Redesigning an antibody Fv against a Pop8-like domain protein

The target is the Ribonucleases P/MRP subunit Pop8-like domain-containing protein from Strophariaceae, and the sequence shown may be one domain of it. The binder is an antibody Fv, numbered sequentially along each chain.

Target: MQTTFLKAENFYFRLKVAPPTKNDLAIRKTIADALSQSFGQTSAATFLDILWTSEDGKECVIRVQRGDATKVAAALASWKELPRLSVSNESAFLPSILPTNGGL

Starting binder: VH: EVQLVESGGGLVQPGGSLRLSCAASGFTFSSYGMHWVRQAPGKGLEWVASINLQFEFISYADSVKGRFTISADTSKNTAYLQMNSLRAEDTAVYYCARAENLFDRSTGNLVQYFDYWGQGTLVTVSS VL: DIQMTQSPSSLSASVGDRVTITCRASQSIRNNLAWYQQKPGKAPKLLIYSASTLQSGVPSRFSGSRSGTDFTLTISSLQPEDFATYYCQQAYTFSWTFGQGTKVEIK

The predicted pose of the binder on its target:
């Protein structure tokens, strides 16, 4: 029997987006550009899921692979262009960054 | 075509253990939340435990924390509920249910609505 | 924990009646609520999710609405097959709490 695990193979960021946008392609391009600026062009291809974007375009939740989490966080912290993407919360445990504190 | 089939229920003494199984078919097992919901005879529904394979988390009701363990085997498309230190109040029909992983557009919460249920398996804890 | 209080706990009605069942949340859950129907000896069946969205295959006589923390399930014209117990369930937190149920009996 194989038992799954709560092995966290992914990592989650809640991001503030300024100026607001609901355009997932723009958010993806910004993250790719931030990664390229900080870590070189091959880092622009880092796996990224946008799980949710708020109705007002001011926030989103993204998923990356756990091994990429530090790289993504560093790239976003160093990114100074518009749109700004600020990490408001992060965790390997998705419920802890959602609007409700339901899983903790 | 979606099917959930529970098994492993039966009669057990207080303090005993049982393992329930929920065999799933007709959908991508690893993309859903799987849940155990129980119903004591003549009573309402009580959520027990959840495993979310897509987003890698587990949650338990306070009434079962430390006694029950939820798990899954993705190679068999099967969820499990290991029930230890059973008490008379654990007597119930145990259902497994699935939920599609949806982010509510207005809140951003990961919502779970139980769209398919198994037939249930009866656990009786009696001395 | 979010508590879900259903009312009434039971009711009797005639075929053709409009039936209304209420569920109140102990705090805001926005639209994150589902309604289930359970017939004796059967598993529950999802009727409504996101407070007001009908599940595929559910007859249009069923509807759901929200006013603040009060949620309503309405059966516009009760049918003999609607004899069942109805449950609400909150999906706002990860504890997935159910109401205690409302039993609908046909006169």
């Amino acid at each position: 029997m194989q038992t799954t695990f709560l092995k966290a193979e992914n990592f989650y960021f809640r991001l503030k987006v300024a100026p607001p946008t609901k355009n997932d392609l723009a958010i993806r391009k910004t993250i790719a550009d931030a990664l390229s600026q900080s870590f070189g062009q091959t880092s622009a291809a880092t796996f990224l899921d946008i799980l949710w974007t708020s109705e007002d375009g001011k926030e989103c939740v993204i998923r990356v692979q756990r091994g990429d989490a530090t790289k993504v966080a560093a790239a976003l912290a160093s990114w100074k262009e518009l749109p700004r993407l600020s990490v408001s919360n992060e965790s390997a445990f998705l419920p802890s960054i959602l609007p409700t504190n339901g899983g903790l | 075509e979606v099917q959930l089939v529970e098994s492993g229920g039966g009669l057990v003494q207080p303090g005993g253990s049982l393992r329930l199984s929920c065999a799933a078919s007709g959908f991508t097992f690893s993309s859903y939340g799987m849940h155990w919901v129980r119903q004591a005879p003549g009573k309402g529904l009580e959520w027990v435990a959840s495993i979310n394979l897509q987003f890698e988390f587990i949650s338990y009701a306070d009434s079962v924390k430390g006694r029950f363990t939820i798990s899954a085997d993705t190679s068999k498309n099967t969820a499990y509920l290991q029930m230890n230190s059973l008490r008379a109040e654990d007597t119930a029909v145990y259902y497994c249910a699935r939920a599609e992983n949806l982010f509510d557009r207005s809140t951003g919460n990961l919502v779970q609505y139980f769209d398919y249920w198994g037939q249930g398996t009866l656990v009786t804890v009696s001395s | 924990d979010i508590q879900m209080t259903q009312s009434p706990s039971s009711l009797s009605a005639s075929v053709g009646d409009r039936v209304t069942i209420t569920c109140r949340a102990s705090q805001s859950i926005r639209n994150n609520l589902a309604w289930y129907q359970q017939k004796p000896g059967k598993a529950p069946k999802l009727l409504i999710y996101s407070a007001s969205t009908l599940q595929s295959g559910v007859p249009s006589r069923f509807s759901g609405s929200r006013s603040g923390t009060d949620f309503t399930l309405t059966i516009s014209s009760l049918q003999p097959e609607d004899f069942a117990t109805y449950y609400c369930q909150q999906a706002y937190t990860f504890s997935w709490t159910f109401g205690q149920g409302t039993k609908v009996e046909i006169k």

Every structure described here is a computed model, and every verdict on binding is likewise a computer prediction, not a laboratory measurement.

The first candidate carries two mutations, heavy-chain F57Y and light-chain F94T. The interaction between the target and this double variant is predicted to suffer badly, so the starting design remains the running best. There, heavy-chain F57, in CDR-H2, packs against the target's F93 and P95, while light-chain F94, in CDR-L3, lies against P95 and L98. The model finds no dependable placement for the variant. Both changes add a hydroxyl to a greasy contact, which may be the reason, but the pair cannot be separated.

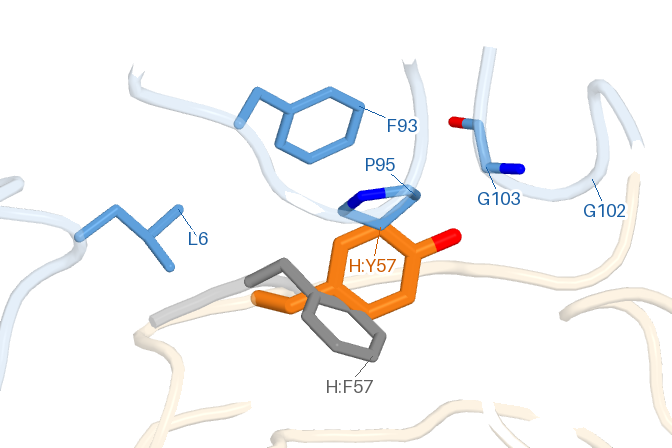
Heavy-chain F57Y laid onto the earlier design's pose, with the old side chain in gray, the new one in orange and the target's L6, F93, P95, G102 and G103 in blue. These views use one predicted model apiece and draw its polar contacts as dashes; the discussion ignores those that don't recur across predictions.

The second candidate has a single mutation, heavy-chain N109Q, in CDR-H3. If N109Q were made, binding of this binder to the target would probably be improved, and it becomes the running best. N109 only grazes the target's L98, P99 and T100. Q109 packs on L98 and P99, and its side chain hydrogen-bonds to the backbone of P99. The extra length of glutamine probably accounts for the better reach.

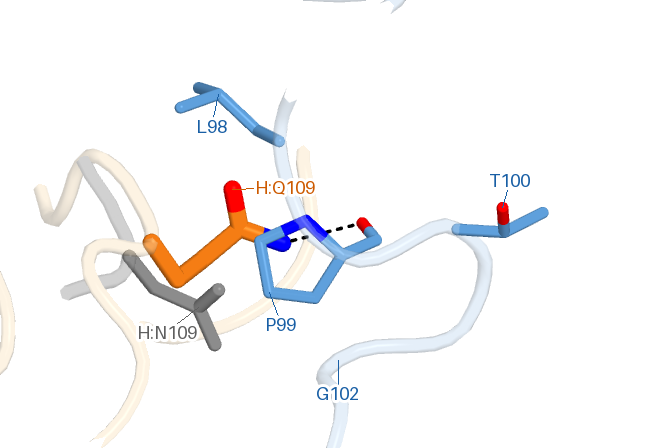
Heavy-chain N109Q beside the target's L98, P99, T100 and G102.

Next come heavy-chain F57I and light-chain Y92R together. If both are introduced into the binder, binding to the target is predicted to weaken greatly, and the running best stands. F57 now touches the target's T3 as well as F93 and P95. Y92, in CDR-L3, packs on G102 and hydrogen-bonds to its backbone. The variant has no reliable modelled pose. Isoleucine is still hydrophobic but lacks an aromatic ring, and arginine brings a charge; either change could be to blame.

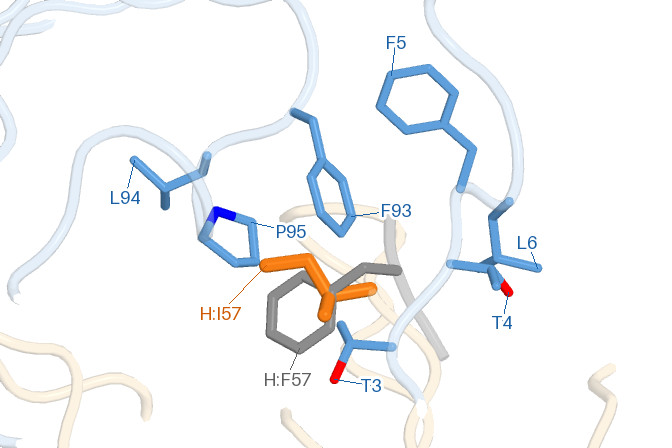
Heavy-chain F57I laid onto the earlier design's pose, with the target's T3, T4, F5, L6, F93, L94 and P95.

The following candidate changes CDR-H2 twice, with heavy-chain I51G and S59D. After I51G and S59D, the predicted affinity for the target is much lower, and the pair is dropped. I51 packs on the target's L6, and S59 hydrogen-bonds to T3. With the mutations, the complex can no longer be modelled with confidence. Glycine has no side chain to offer L6, a likely part of the loss, though the contribution of S59D is unknown.

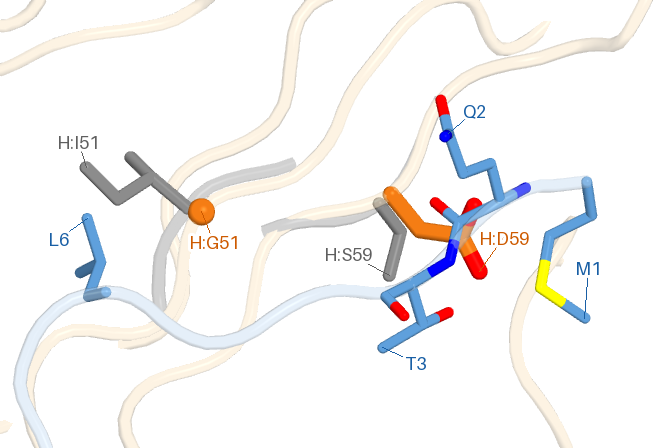
Heavy-chain S59D and I51G laid onto the earlier design's pose, with the target's M1, Q2, T3 and L6.

Heavy-chain F55Q is tested alone. F55Q is likely a severe setback by prediction, and the running best is kept. F55, in CDR-H2, packs against the target's Y12, L51 and L94, and with glutamine the binding pose becomes uncertain. Here the effect belongs to one mutation: a polar amide is presumably a poor substitute for an aromatic ring among these largely hydrophobic neighbors.

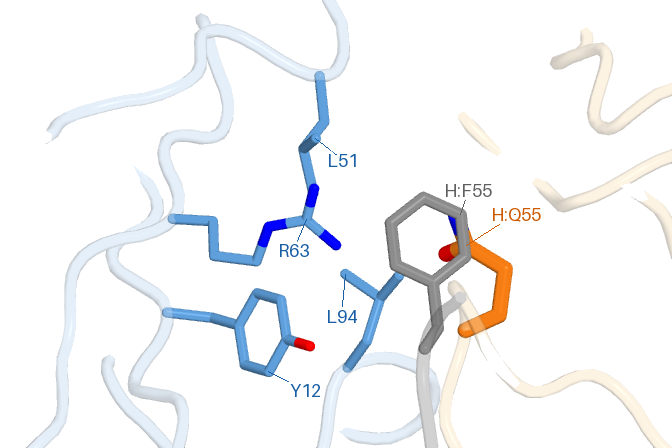
Heavy-chain F55Q with the target's Y12, L51, R63 and L94.

Three mutations arrive together: heavy-chain Q54D and D104E, and light-chain N32H. It would seem that this trio leaves predicted affinity for the target higher, and it becomes the running best. Q54, in CDR-H2, makes a backbone hydrogen bond to the target's R63; D54 keeps that bond and adds a salt bridge. In CDR-H3, E104 preserves the backbone hydrogen bond of D104 to W52, and position 32, in CDR-L1, has no steady contact either way. The opposite charges of D54 and R63 offer a plausible reason, but no variant isolates it.

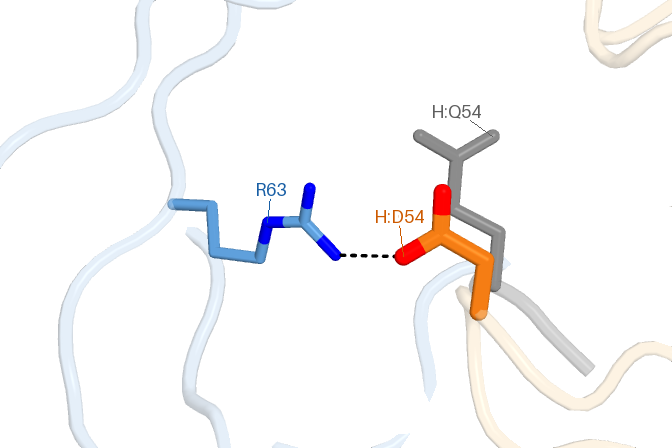
Heavy-chain Q54D with the target's R63.

Heavy-chain Q109N is then combined with light-chain R30S. The interaction between the target and this variant is predicted to suffer, and neither mutation is kept. N109 loses the packing on P99 and the hydrogen bond to its backbone, falling back to grazing contact. R30, in CDR-L1, is only marginally near the target's G103, and S30 has no steady contact. The shorter side chain at 109 is the likelier cause, since N109Q alone is predicted to help.

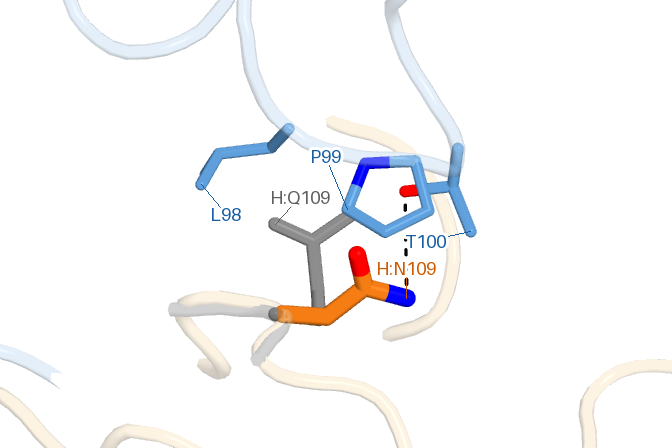
Heavy-chain Q109N with the target's L98, P99 and T100.

The next candidate has one mutation, light-chain F94N. If F94N were made, binding of this binder to the target would probably be compromised, so F94 stays. In the running best F94 packs on the target's M1 and P95; N94 comes only loosely near N101 and L104. Heavy-chain E56 also loses its packing on K7 and N10. Replacing a large hydrophobic ring with a small polar side chain plausibly explains the loss.

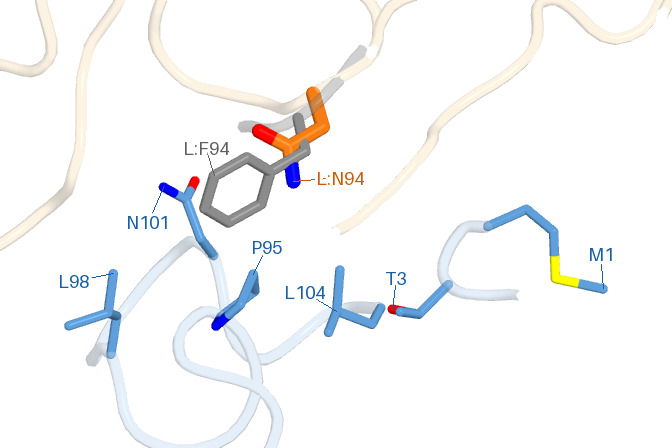
Light-chain F94N with the target's M1, T3, P95, L98, N101 and L104.

Heavy-chain S106N joins light-chain Y92R and T93L. If all three are introduced into the binder, binding to the target is predicted to weaken greatly, and the running best is unchanged. Y92 packs on the target's N101 and G102 and hydrogen-bonds to the backbone of G103, whereas R92 has no steady contact. S106 and N106 both sit marginally near E55, and L93 makes only slight contacts. The loss at position 92 is the clearest change, though not a proven cause.

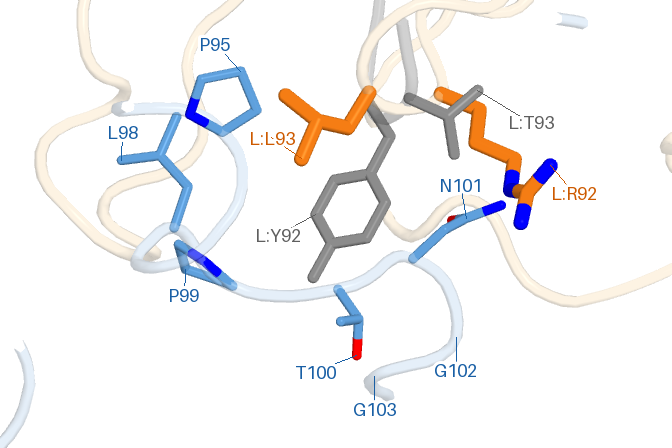
Light-chain Y92R and T93L with the target's P95, L98, P99, T100, N101, G102 and G103.

Another pair follows, heavy-chain F103W and light-chain Y92N. After F103W and Y92N, the predicted affinity for the target is far lower, and both are discarded. F103, in CDR-H3, packs on the target's L51, W52, L94 and L98, and Y92 has the contacts just described. No trustworthy pose emerges for the variant. Tryptophan may be too large at 103, and asparagine lacks the ring of Y92, but the two effects are not separable.

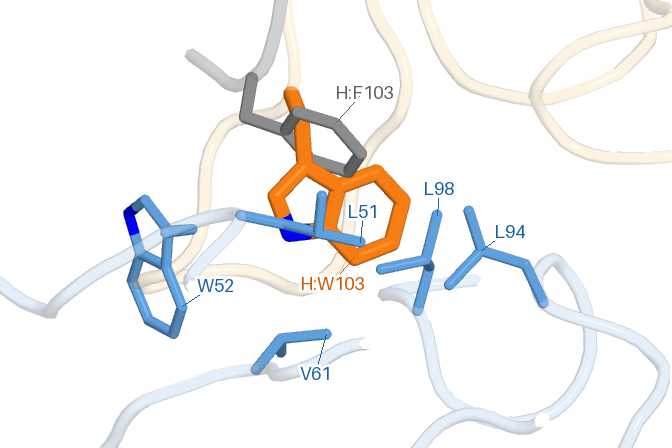
Heavy-chain F103W laid onto the earlier design's pose, with the target's L51, W52, V61, L94 and L98.

Heavy-chain F57E and E104W are made together. This combination is likely a severe setback by prediction, and the running best holds. F57 packs on the target's T3, F93 and P95, while E104 contributes a backbone hydrogen bond to W52. The modelled interface is lost with the pair. A negative charge is an unlikely partner for F93 and P95, though E104W may also contribute.

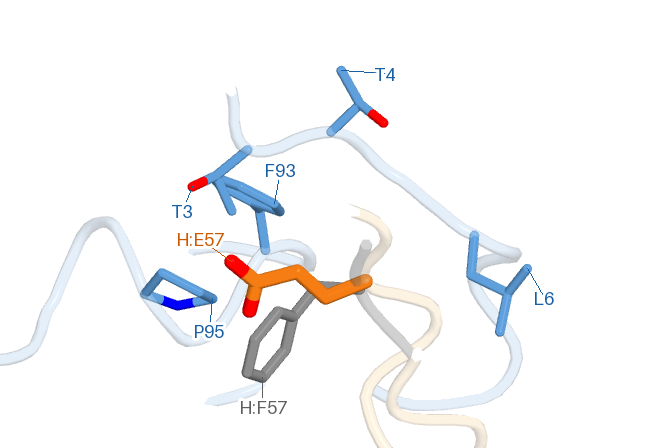
Heavy-chain F57E laid onto the earlier design's pose, with the target's T3, T4, L6, F93 and P95.

Three heavy-chain mutations come next: D54N, F55Y and F103V. It would seem that they leave predicted affinity for the target much lower, and none is retained. D54 forms the salt bridge with R63, F55 packs on Y12, L51, R63 and L94, and F103 packs on L51, W52, L94 and L98. The variant cannot be placed confidently. Asparagine has no charge to pair with R63, and valine is smaller than phenylalanine; which change matters most is unresolved.

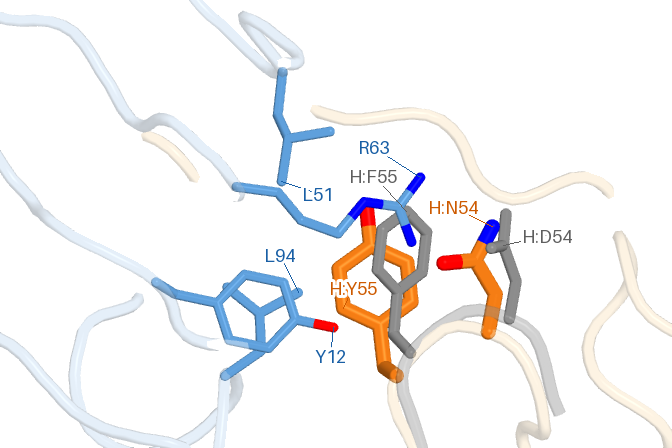
Heavy-chain F55Y and D54N laid onto the earlier design's pose, with the target's Y12, L51, R63 and L94.

Heavy-chain E56D is paired with light-chain S95F. The interaction between the target and this variant is predicted to suffer, so it is set aside. E56, in CDR-H2, hydrogen-bonds to N10 and to the backbone of E9 and packs on K7 and N10, despite the like charge of E9. D56 retains only slight contacts, perhaps because it is shorter. In CDR-L3, S95 packs on M1, but F95 has no steady contact. Heavy-chain R105 gains a salt bridge with E55, evidently without compensating.

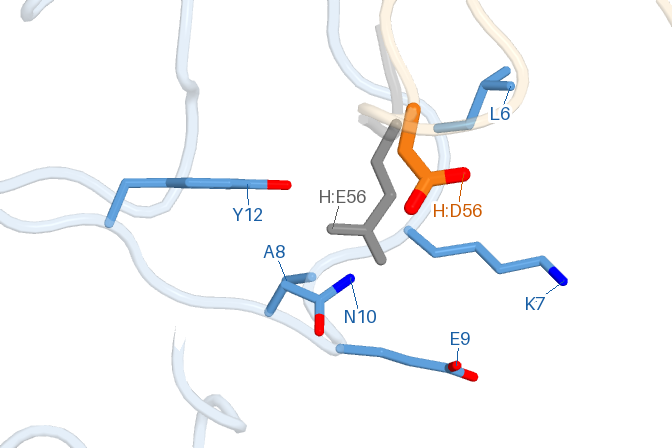
Heavy-chain E56D with the target's L6, K7, A8, E9, N10 and Y12.

Heavy-chain G33A and light-chain R30Y form the next candidate. If both were made, binding of this binder to the target would probably be improved, and they enter the running best. The contacts do not explain why: position 33, in CDR-H1, touches nothing on the target before or after, and Y30 gives up even the marginal approach of R30 to G103. E56 also loses its packing on K7 and N10.

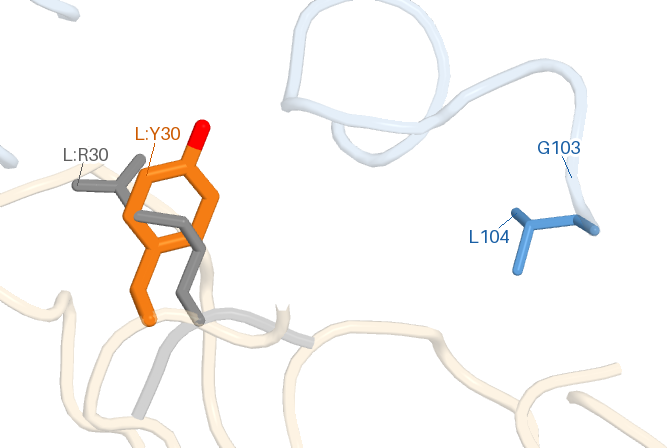
Light-chain R30Y with the target's G103 and L104.

Heavy-chain Q109N appears again, now with V111A. If the two are introduced into the binder, binding to the target is predicted to weaken, and the running best remains. Q109 hydrogen-bonds to T100 and to the backbone of P99, and packs on P99. N109 keeps the T100 bond and packs there, but loses P99. Position 111 has no steady contact in either form, so the shorter side chain at 109 is again the likelier reason.

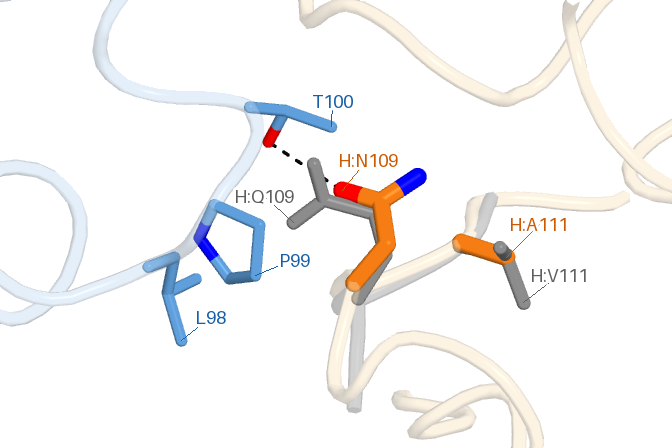
Heavy-chain Q109N and V111A with the target's L98, P99 and T100.

The overall best is therefore the candidate with G33A and R30Y, which also carries heavy-chain N109Q, Q54D and D104E and light-chain N32H. Its predicted binding is far better than that of the starting design.

Best design: VH: EVQLVESGGGLVQPGGSLRLSCAASGFTFSSYAMHWVRQAPGKGLEWVASINLDFEFISYADSVKGRFTISADTSKNTAYLQMNSLRAEDTAVYYCARAENLFERSTGQLVQYFDYWGQGTLVTVSS VL: DIQMTQSPSSLSASVGDRVTITCRASQSIYNHLAWYQQKPGKAPKLLIYSASTLQSGVPSRFSGSRSGTDFTLTISSLQPEDFATYYCQQAYTFSWTFGQGTKVEIK

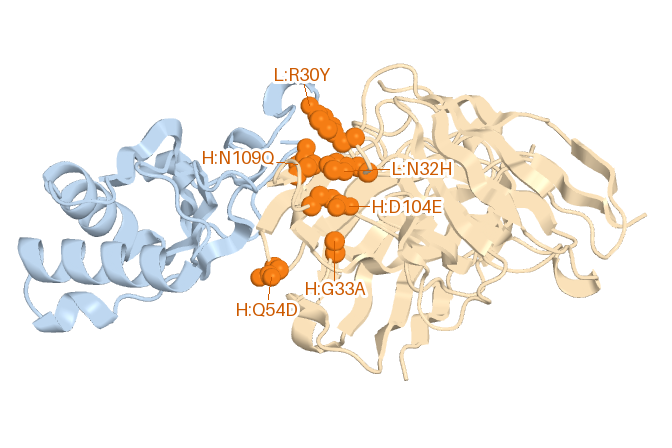
The whole final complex, with the target in pale blue, the binder in pale orange and the side chains that differ from the start as orange spheres.

For this target, the predictions favor an aromatic, hydrophobic core on the heavy chain. F55 has the firmest support, since glutamine alone is predicted to be very damaging. F57 and F103 are best left as phenylalanine, although every replacement tried there came with other mutations. On the light chain, F94 is favored over asparagine, and Y92 over arginine or asparagine, the latter only in combinations. Around this core, polar side chains need the right length and charge. Q109 is favored over asparagine for its contacts with P99. An acidic D54 suits R63, and E56 seems preferable to aspartate, but both of those lessons come from combined mutations. I51 and S59 are prudently kept, as their joint replacement fares very badly. Position 104 meets W52 through its backbone and appears to accept glutamate. The things to avoid are polar or charged replacements in the hydrophobic contacts, and shortened side chains at 109 and probably 56. A33 and Y30 belong to the best design, but their benefit has no visible explanation and should not be turned into a rule.